Student: The target is a Clp R domain-containing protein from Actinomycetes, possibly just one domain of it, and the design is a 71-residue minibinder.

Target: MLVLDRLIAKSPFAVVVTAALEESRRRGDRRLGTEHLLLGLLHDPDSALALGIGLAEARAALDRLDRAALAALGIEVEGLRPAEVPARRGKLTLGAFTSGARAVVNEAIGGTPRPRDPAQLLRVLVKLSPPDPAADLLAELGVDREAVHRWLDSRT

Starting design: SDDPNDDANERMGRLLAYVLAEYKAKLARGEMSKEEVRREIERIRKNLEKAEGVSPAVREEFARQGREVLA

Structure prediction before any mutation:
């Protein structure tokens, strides 16, 4: 279970997770998944630079993946758009995270009571393998995962 | 694999729920007939059975929600 009070410090890590929630809301998704964590991470300039991709590009890639998944089932969507998302109260609930997203955040936090560096989230996300949604998104975007690992290692 | 908490299957379930919600809305607006919706739901159900990597939980939930749309 993710301990939400560990995100209170408004650290760059907490900002990225909050951005991920906003990305899920933007899409009308009720659950915050690993794909939203990746989108949230792209709000961090250093992480975006390390990945070599932009937020708008990633949002479009996720839309392409959704459309492709439905097309594989013979479903052609003309406007698979979420219903208008009502104003939310801005609370992040424990039930909002998928099990994979919770696992990623917990691993990125490790034993650290006050995680600060979004690079820890990046490190966990780039280890994911297909068919994980974040892994599929990284692949769709052509991210060089080895280059990201080298970038992460150079920071220590 | 077949873990019901698998994020890939969670995402597929969400996408299918959006599709069914749209069918329900079209049915309510008279833009699709009940028979047309039934036919589409059955076609998707068959495709889900053929799809590699889709868990039994996703297939069962789609069938359940589809029956609710047609009720």
């Amino acid at each position: 279970m993710l301990v939400l009070d560990r995100l209170i410090a408004k650290s760059p890590f907490a900002v990225v997770v909050t951005a991920a929630l906003e990305e899920s809301r933007r899409r009308g998704d009720r659950r915050l998944g690993t794909e939203h964590l990746l989108l949230g991470l792209l709000h961090d300039p250093d992480s975006a630079l390390a990945l070599g991709i932009g937020l708008a590009e990633a949002r479009a890639a996720l839309d392409r993946l959704d459309r492709a998944a439905l097309a594989a089932l013979g479903i052609e969507v003309e406007g698979l758009r979420p219903a208008e998302v009502p104003a939310r109260r801005g609370k992040l609930t424990l039930g909002a995270f998928t099990s994979g997203a919770r696992a990623v955040v917990n691993e990125a936090i490790g034993g650290t009571p006050r995680p600060r560096d979004p690079a820890q989230l990046l490190r966990v996300l780039v280890k994911l393998s297909p068919p994980d949604p974040a892994a599929d998104l990284l692949a769709e975007l052509g991210v060089d995962r080895e280059a990201v690992h080298r970038w992460l290692d150079s920071r220590t | 694999s077949d873990d019901p908490n698998d994020d890939a299957n969670e995402r597929m379930g969400r996408l299918l729920a959006y599709v069914l919600a749209e069918y329900k809305a079209k049915l309510a607006r008279g833009e699709m007939s009940k028979e047309e919706v039934r036919r589409e739901i059955e076609r998707i159900r068959k495709n889900l059975e053929k799809a590699e990597g889709v868990s039994p939980a996703v297939r069962e939930e789609f069938a359940r929600q589809g029956r609710e749309v047609l009720a």

How does the binder sit?

Tutor: Every structure and binding effect here is a prediction, as none of these binders has been made or tested. The binder's first helix runs from the target's Pro131 and Asp132 toward its Asp29 and Arg31, making polar contacts through Asp7, Glu10, Arg11, Arg14 and Tyr18. The binder's Met12, Leu15 and Val19, with Ile44 and Leu48 from the second helix, cover a hydrophobic target patch of Leu70, Leu73 and Ile75.

Student: In the first round, do Asp7 to Ser, Arg14 to Asp and Tyr18 to Arg undermine what the design does well?

Tutor: No, they are predicted to build on it, and all carry forward. Ser7 hydrogen-bonds to the target's Asp132, where Asp7 put like charges together. Position 14 trades salt bridges with the target's Asp29 and Glu35 for one with Arg31, while Arg18 pairs with Asp29, formerly Tyr18's hydrogen-bond partner. Better charge matching may explain the shared gain.

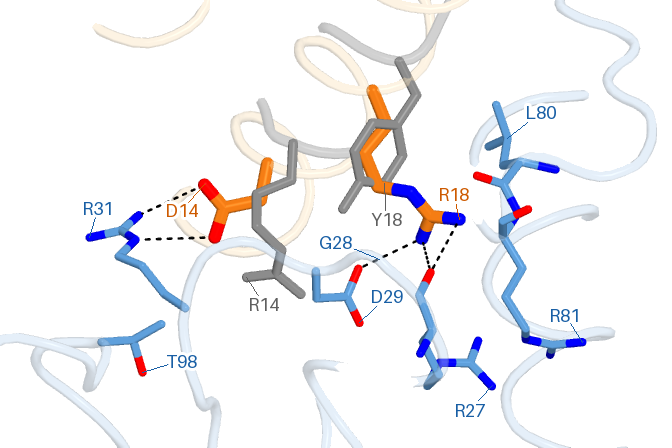
Tyr18 to Arg and Arg14 to Asp near the target's Asp29 and Arg31, with old side chains gray, new ones orange and target residues blue. Here and below, any dashes link polar atoms that lie close in one sampled model; the text follows the consensus of the predictions, so the two can differ.

Student: Would you expect Pro4 to Thr, Asn5 to Gln and Tyr23 to Asp, all in the first helix, to loosen the hold?

Tutor: Yes, the predicted hold loosens. Pro4 and Asn5 rest on the target's Pro131, whereas Thr4 leaves it and Gln5 only grazes it. Position 23 has no stable target contact either way, so its part is unclear.

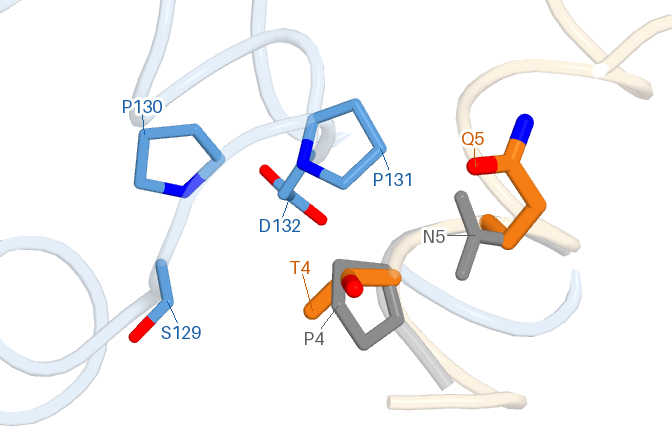
Pro4 to Thr and Asn5 to Gln by the target's Pro131 and Asp132.

Student: What's the binding outcome of Glu10 to Arg, with Arg43 to Tyr and Leu48 to Glu in the second helix?

Tutor: A predicted reduction. Glu10 pairs with the target's Arg31 and hydrogen-bonds to Ser99; Arg10 gives up both bonds, though it pairs with Glu35. Tyr43 drops a hydrogen bond to the target's Gly74 backbone, and Glu48 sets a charge against its oily Leu73, which is probably unfavorable.

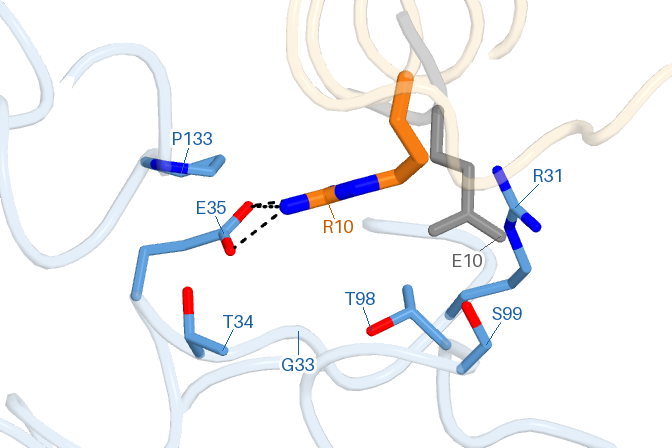
Glu10 to Arg among the target's Arg31, Glu35 and Ser99.

Student: With Pro4 to Lys and Ser7 to Lys, is the binder a weaker or stronger partner?

Tutor: Much weaker, the predictions say. Lys7 replaces serine's hydrogen bond to the target's Asp132 with a salt bridge, while Lys4 touches Pro131 but loses Asp132. Perhaps long, flexible side chains fit this loop poorly despite their complementary charge.

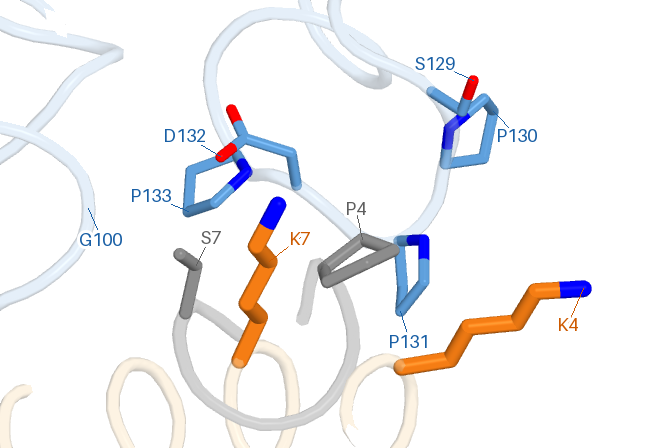
Pro4 to Lys and Ser7 to Lys by the target's Pro131 and Asp132.

Student: Do Asn5 to Glu and Ala17 to Ser undermine the best design so far?

Tutor: No, the variant keeps pace in the predictions, though it isn't adopted. Glu5 rests on the target's Pro131 as asparagine does, and Ser17, further along the helix, adds a contact with its Arg30 to no evident benefit.

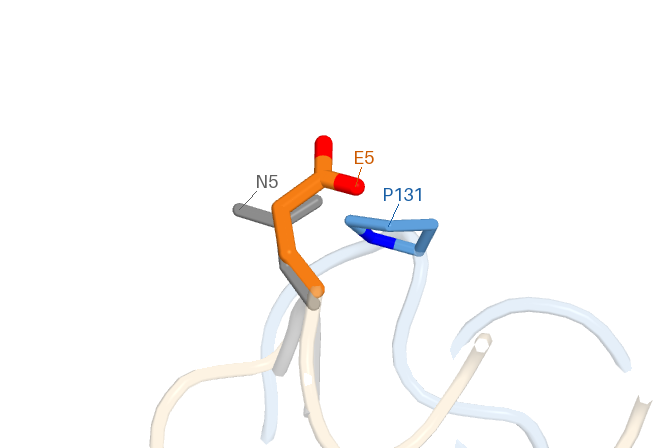
Asn5 to Glu beside the target's Pro131.

Student: Would you expect Ser7 to Leu, Glu10 to Thr and Leu15 to Arg to loosen the hold?

Tutor: Yes, the modelled hold loosens sharply. Leu7 and Thr10 lose steady contact, removing the bonds to the target's Asp132, Arg31 and Ser99, and binder residues 4 and 5 come away too. Arg15 turns leucine's contact with the target's Asp66 into a salt bridge, apparently too little compensation.

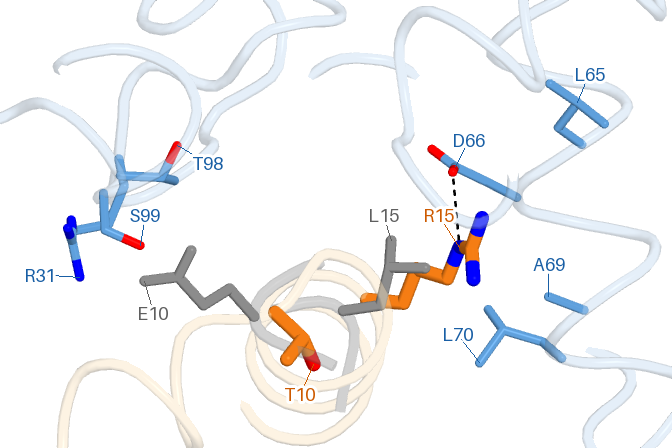
Leu15 to Arg and Glu10 to Thr with the target's Asp66, Arg31 and Ser99.

Student: What's the outcome of Pro4 to Leu with Ala51 to Leu?

Tutor: A reduction in predicted binding. Leu51, in a loop, reaches the target's Leu73 better than alanine, but Leu4 loses Asp132 and merely brushes Pro131. Proline's rigid ring may suit the start of this helix.

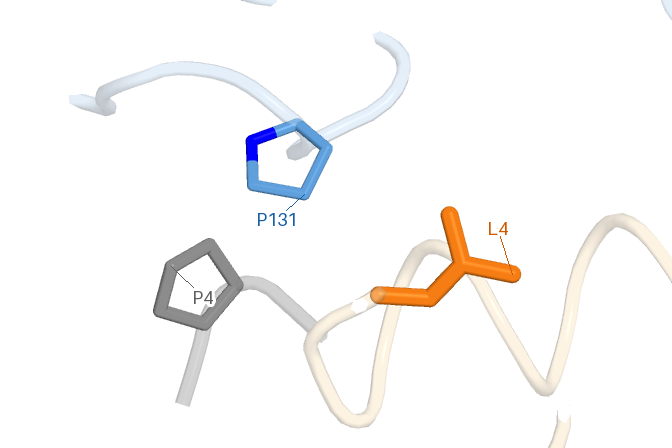
Pro4 to Leu by the target's Pro131, with the old binder laid onto the new pose.

Student: Do Ala8 to Arg, Glu10 to Trp and Asp14 to Ser make a weaker or stronger partner?

Tutor: Far weaker, by prediction. Arg8 keeps alanine's contact with the target's Pro131, but Trp10 and Ser14 remove both acids that pair with its Arg31. Tryptophan lies against that arginine without balancing its charge, a likely cost. The binder's Ser7 also loses its hydrogen bond.

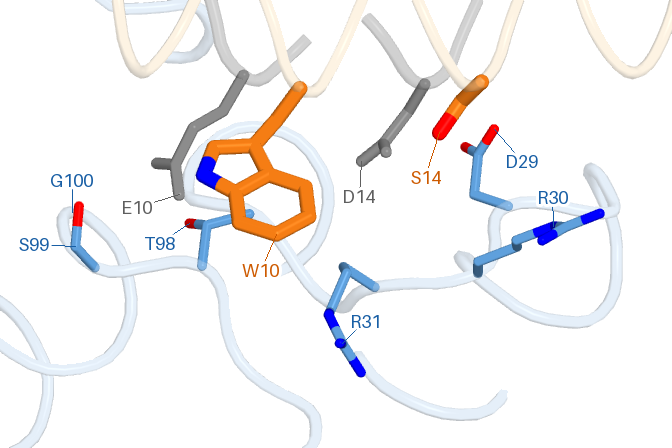
Glu10 to Trp and Asp14 to Ser near the target's Asp29, Arg31 and Ser99.

Student: Do Asp2 to Tyr and Gln65 to Glu undermine the best design so far?

Tutor: No, they are computed to build on it, and both are kept. In the opening loop, Asp2 only skims the target's Ala103, while Tyr2 lies against its Leu128 and Asp132. In the third helix, Gln65 has no steady partner, but Glu65 forms a salt bridge with the target's Arg30. Either could account for the gain.

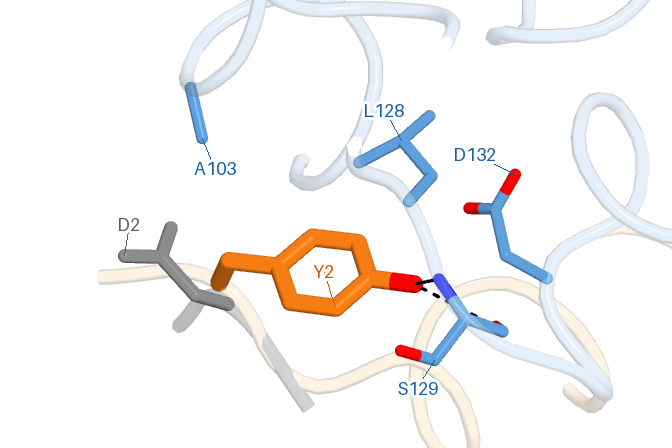
Asp2 to Tyr near the target's Ala103, Leu128 and Asp132.

Student: Would you expect Leu16 to Gln and Arg18 to Ile to loosen the hold?

Tutor: Yes, it is predicted to loosen. Ile18 cannot keep arginine's salt bridges to the target's Asp29 and Asp66, or its hydrogen bond to the Arg27 backbone. Polar Gln16 also gives up leucine's light touch on the hydrophobic patch.

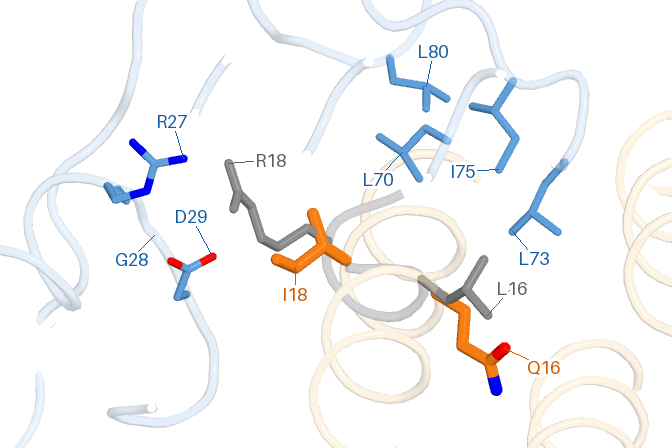
Arg18 to Ile and Leu16 to Gln near the target's Asp29, Leu70 and Leu73.

Student: What's the binding outcome of Arg11 to Tyr with Ile44 to Thr?

Tutor: A predicted improvement, so both carry forward. Tyr11 stays on the target's Pro133 and exchanges a salt bridge with Asp66 for hydrogen bonds to that residue's side chain and backbone. Thr44 touches the target's Ile75 as isoleucine did, and the binder's Leu15 and Leu16 settle onto the hydrophobic patch. A firm ring with a hydroxyl tip plausibly helps, though its effect isn't isolated.

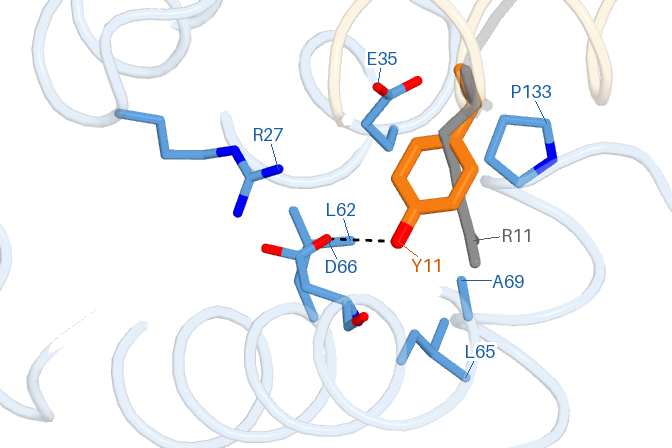
Arg11 to Tyr by the target's Asp66 and Pro133.

Student: Is the variant with Tyr2 to Asn and Arg43 to Asn weaker or stronger?

Tutor: Apparently neither, in the predictions, so it is set aside. Asn2 retains only the target's Ala103 from tyrosine's broad footprint, and Asn43 loses the hydrogen bond to its Gly74. Those contacts seem dispensable.

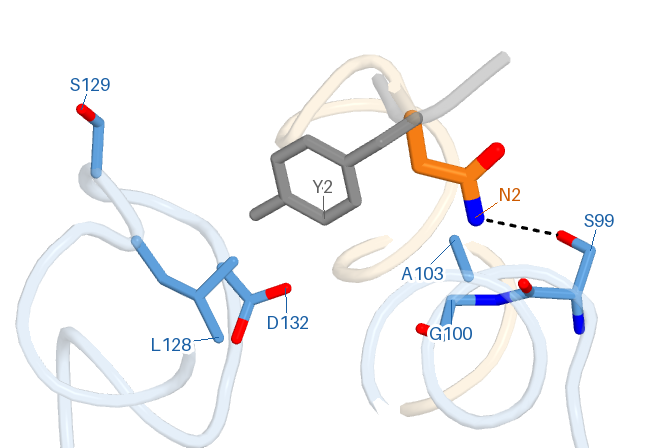
Tyr2 to Asn near the target's Ala103, Leu128 and Asp132.

Student: Do Lys26 to Leu and Arg43 to Tyr undermine the best design so far?

Tutor: No, predicted binding keeps pace, and neither is adopted. Position 26, late in the first helix, stays off the target. Tyr43 leans on the target's Gly74 instead of bonding to it, which suggests the earlier loss involving Tyr43 came from its companion substitutions.

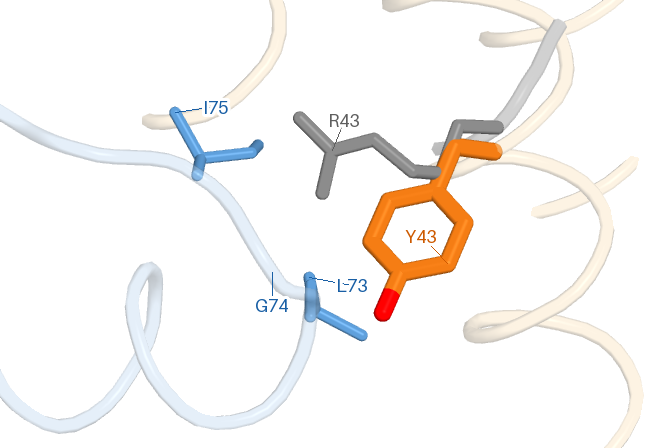
Arg43 to Tyr beside the target's Gly74.

Student: Would you expect Lys26 to Asn and Glu61 to Asp to loosen the hold?

Tutor: No, the computed hold is about the same, and the best design so far stands. Asn26 makes no steady contact. The shorter Asp61, in the third helix, loses glutamate's salt bridge to the target's Arg30, perhaps harmlessly because the binder's Glu65 still pairs there.

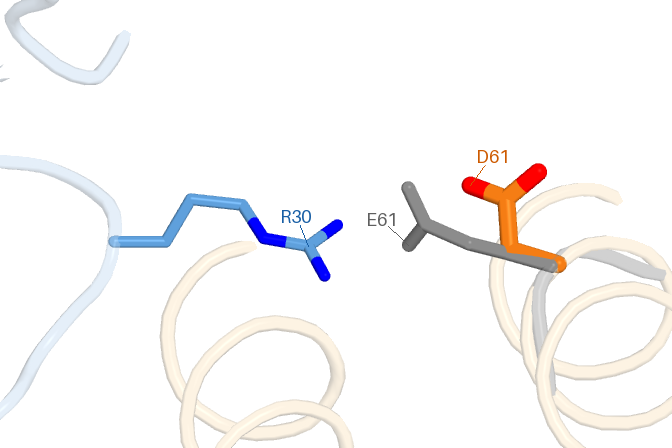
Glu61 to Asp near the target's Arg30.

Student: What's the outcome of Ala8 to Phe with Arg18 to Asn?

Tutor: No meaningful predicted shift, so neither is kept. Phe8 sits on the target's Pro131, like alanine. Asn18 loses the salt bridges but hydrogen-bonds to the target's Asp29, which isoleucine could not do. A polar partner may suffice there, unless Phe8 masks a loss.

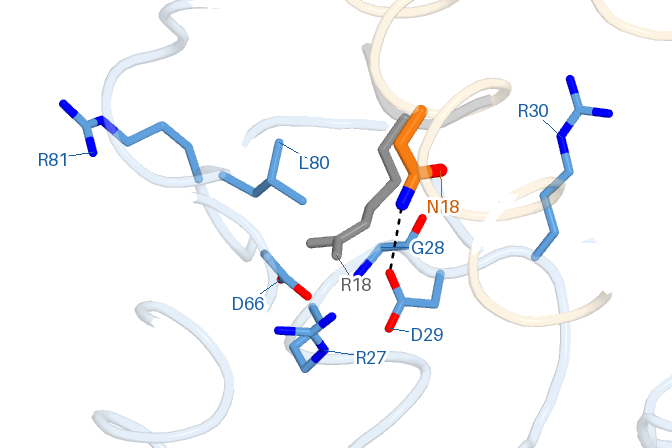
Arg18 to Asn near the target's Asp29 and Asp66.

Student: Do Tyr2 to Arg and Asn5 to Gln make a weaker or stronger partner?

Tutor: Neither, by prediction, and they aren't carried forward. Arg2 touches the target's Ser99 and Ala103, leaving Leu128 and Asp132, while Gln5 again only grazes Pro131. With tyrosine replaceable, the earlier gain may owe more to adding Glu65 or removing Asp2.

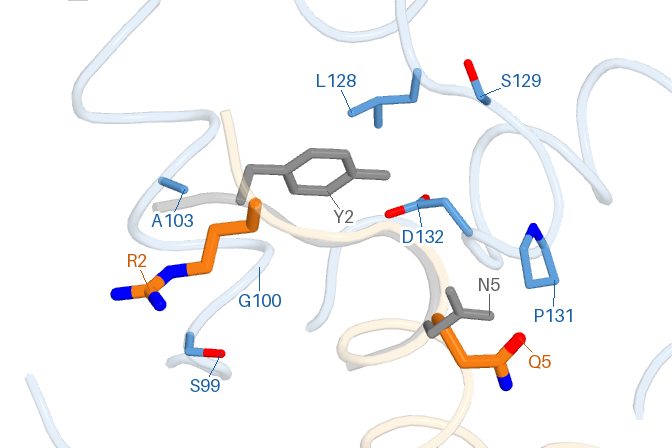
Tyr2 to Arg and Asn5 to Gln near the target's Ser99, Ala103 and Pro131.

Student: Do Asn47 to Ser and Ala51 to Asp undermine the best design so far?

Tutor: No, they are predicted to keep pace, without displacing it. Ser47, in the second helix, preserves asparagine's hydrogen bond to the target's Leu73 backbone, and Asp51 stays as marginal as alanine.

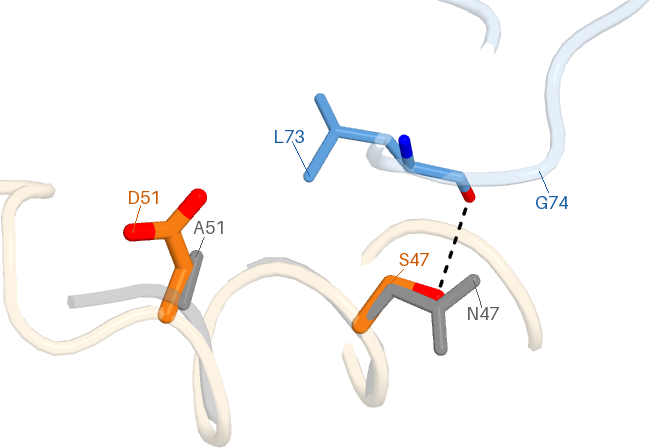
Asn47 to Ser and Ala51 to Asp by the target's Leu73 and Gly74.

Student: Would you expect Glu22 to Gln and Glu61 to Asp to loosen the hold?

Tutor: No, the modelled hold is essentially unchanged, so neither stays. Unlike glutamate, Gln22 engages the target, hydrogen-bonding to the Gly79 backbone and touching Leu80. Asp61 again lets go of the target's Arg30. Both effects may simply be small.

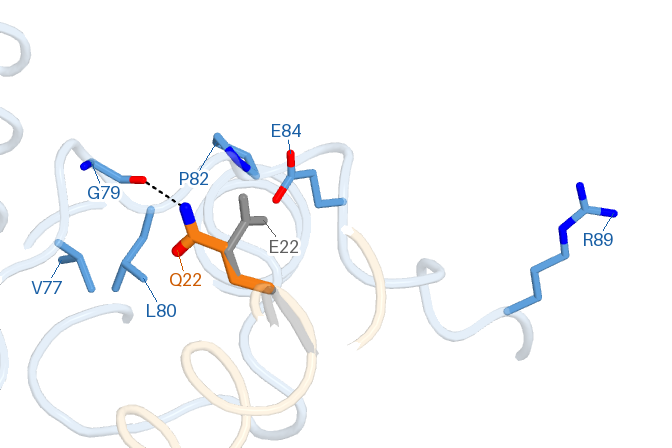
Glu22 to Gln near the target's Gly79 and Leu80.

Student: What's the outcome of Tyr11 to Gln, Met12 to Tyr and Asn47 to Arg?

Tutor: A large predicted reduction. Gln11 keeps the target's Pro133 but loses the hydrogen bonds to Asp66. Tyr12 leaves the target's Leu73, where methionine fits, and Arg47 loses the bond to that leucine's backbone. Any of these could contribute.

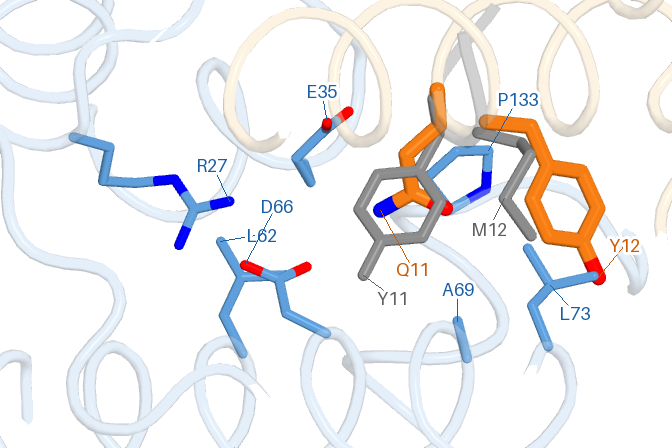
Tyr11 to Gln and Met12 to Tyr near the target's Asp66, Leu73 and Pro133.

Student: Which design is best overall?

Tutor: The one with Tyr2, Ser7, Tyr11, Asp14, Arg18, Thr44 and Glu65. It is predicted to bind far better than the start, with a confidently modelled interface.

Final design: SYDPNDSANEYMGDLLARVLAEYKAKLARGEMSKEEVRREIERTRKNLEKAEGVSPAVREEFAREGREVLA

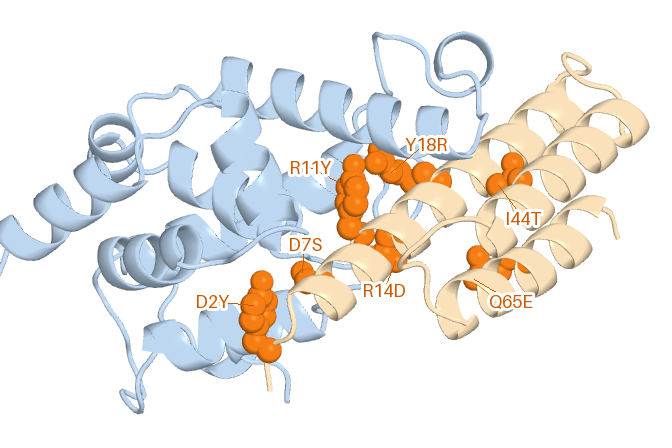
The final complex, with the target pale blue, the binder pale orange and side chains that differ from the start as orange spheres.

Student: What does this target want from a binder?

Tutor: Bearing in mind that substitutions always come in groups, the predictions favor a first helix with Pro4 and a small, polar Ser7 at the target's Asp132. They favor acids at binder positions 10 and 14 for the target's Arg31, tyrosine at 11 for its Asp66 and Pro133, and a hydrogen-bond donor at 18 for its Asp29.

On the target's hydrophobic patch, they favor the binder's Met12, Leu15, Leu16 and Leu48, plus a short polar residue at 47 to bond to the backbone. An acid at binder position 65 suits the target's Arg30, while positions 2, 26, 43 and 61 look tolerant.

The predictions argue against replacing Pro4 or Glu10, lengthening position 7, or putting charges at 15 and 48. An extra salt bridge is no guarantee, since Lys7, Arg10 and Arg15 each form one in variants predicted to bind more weakly.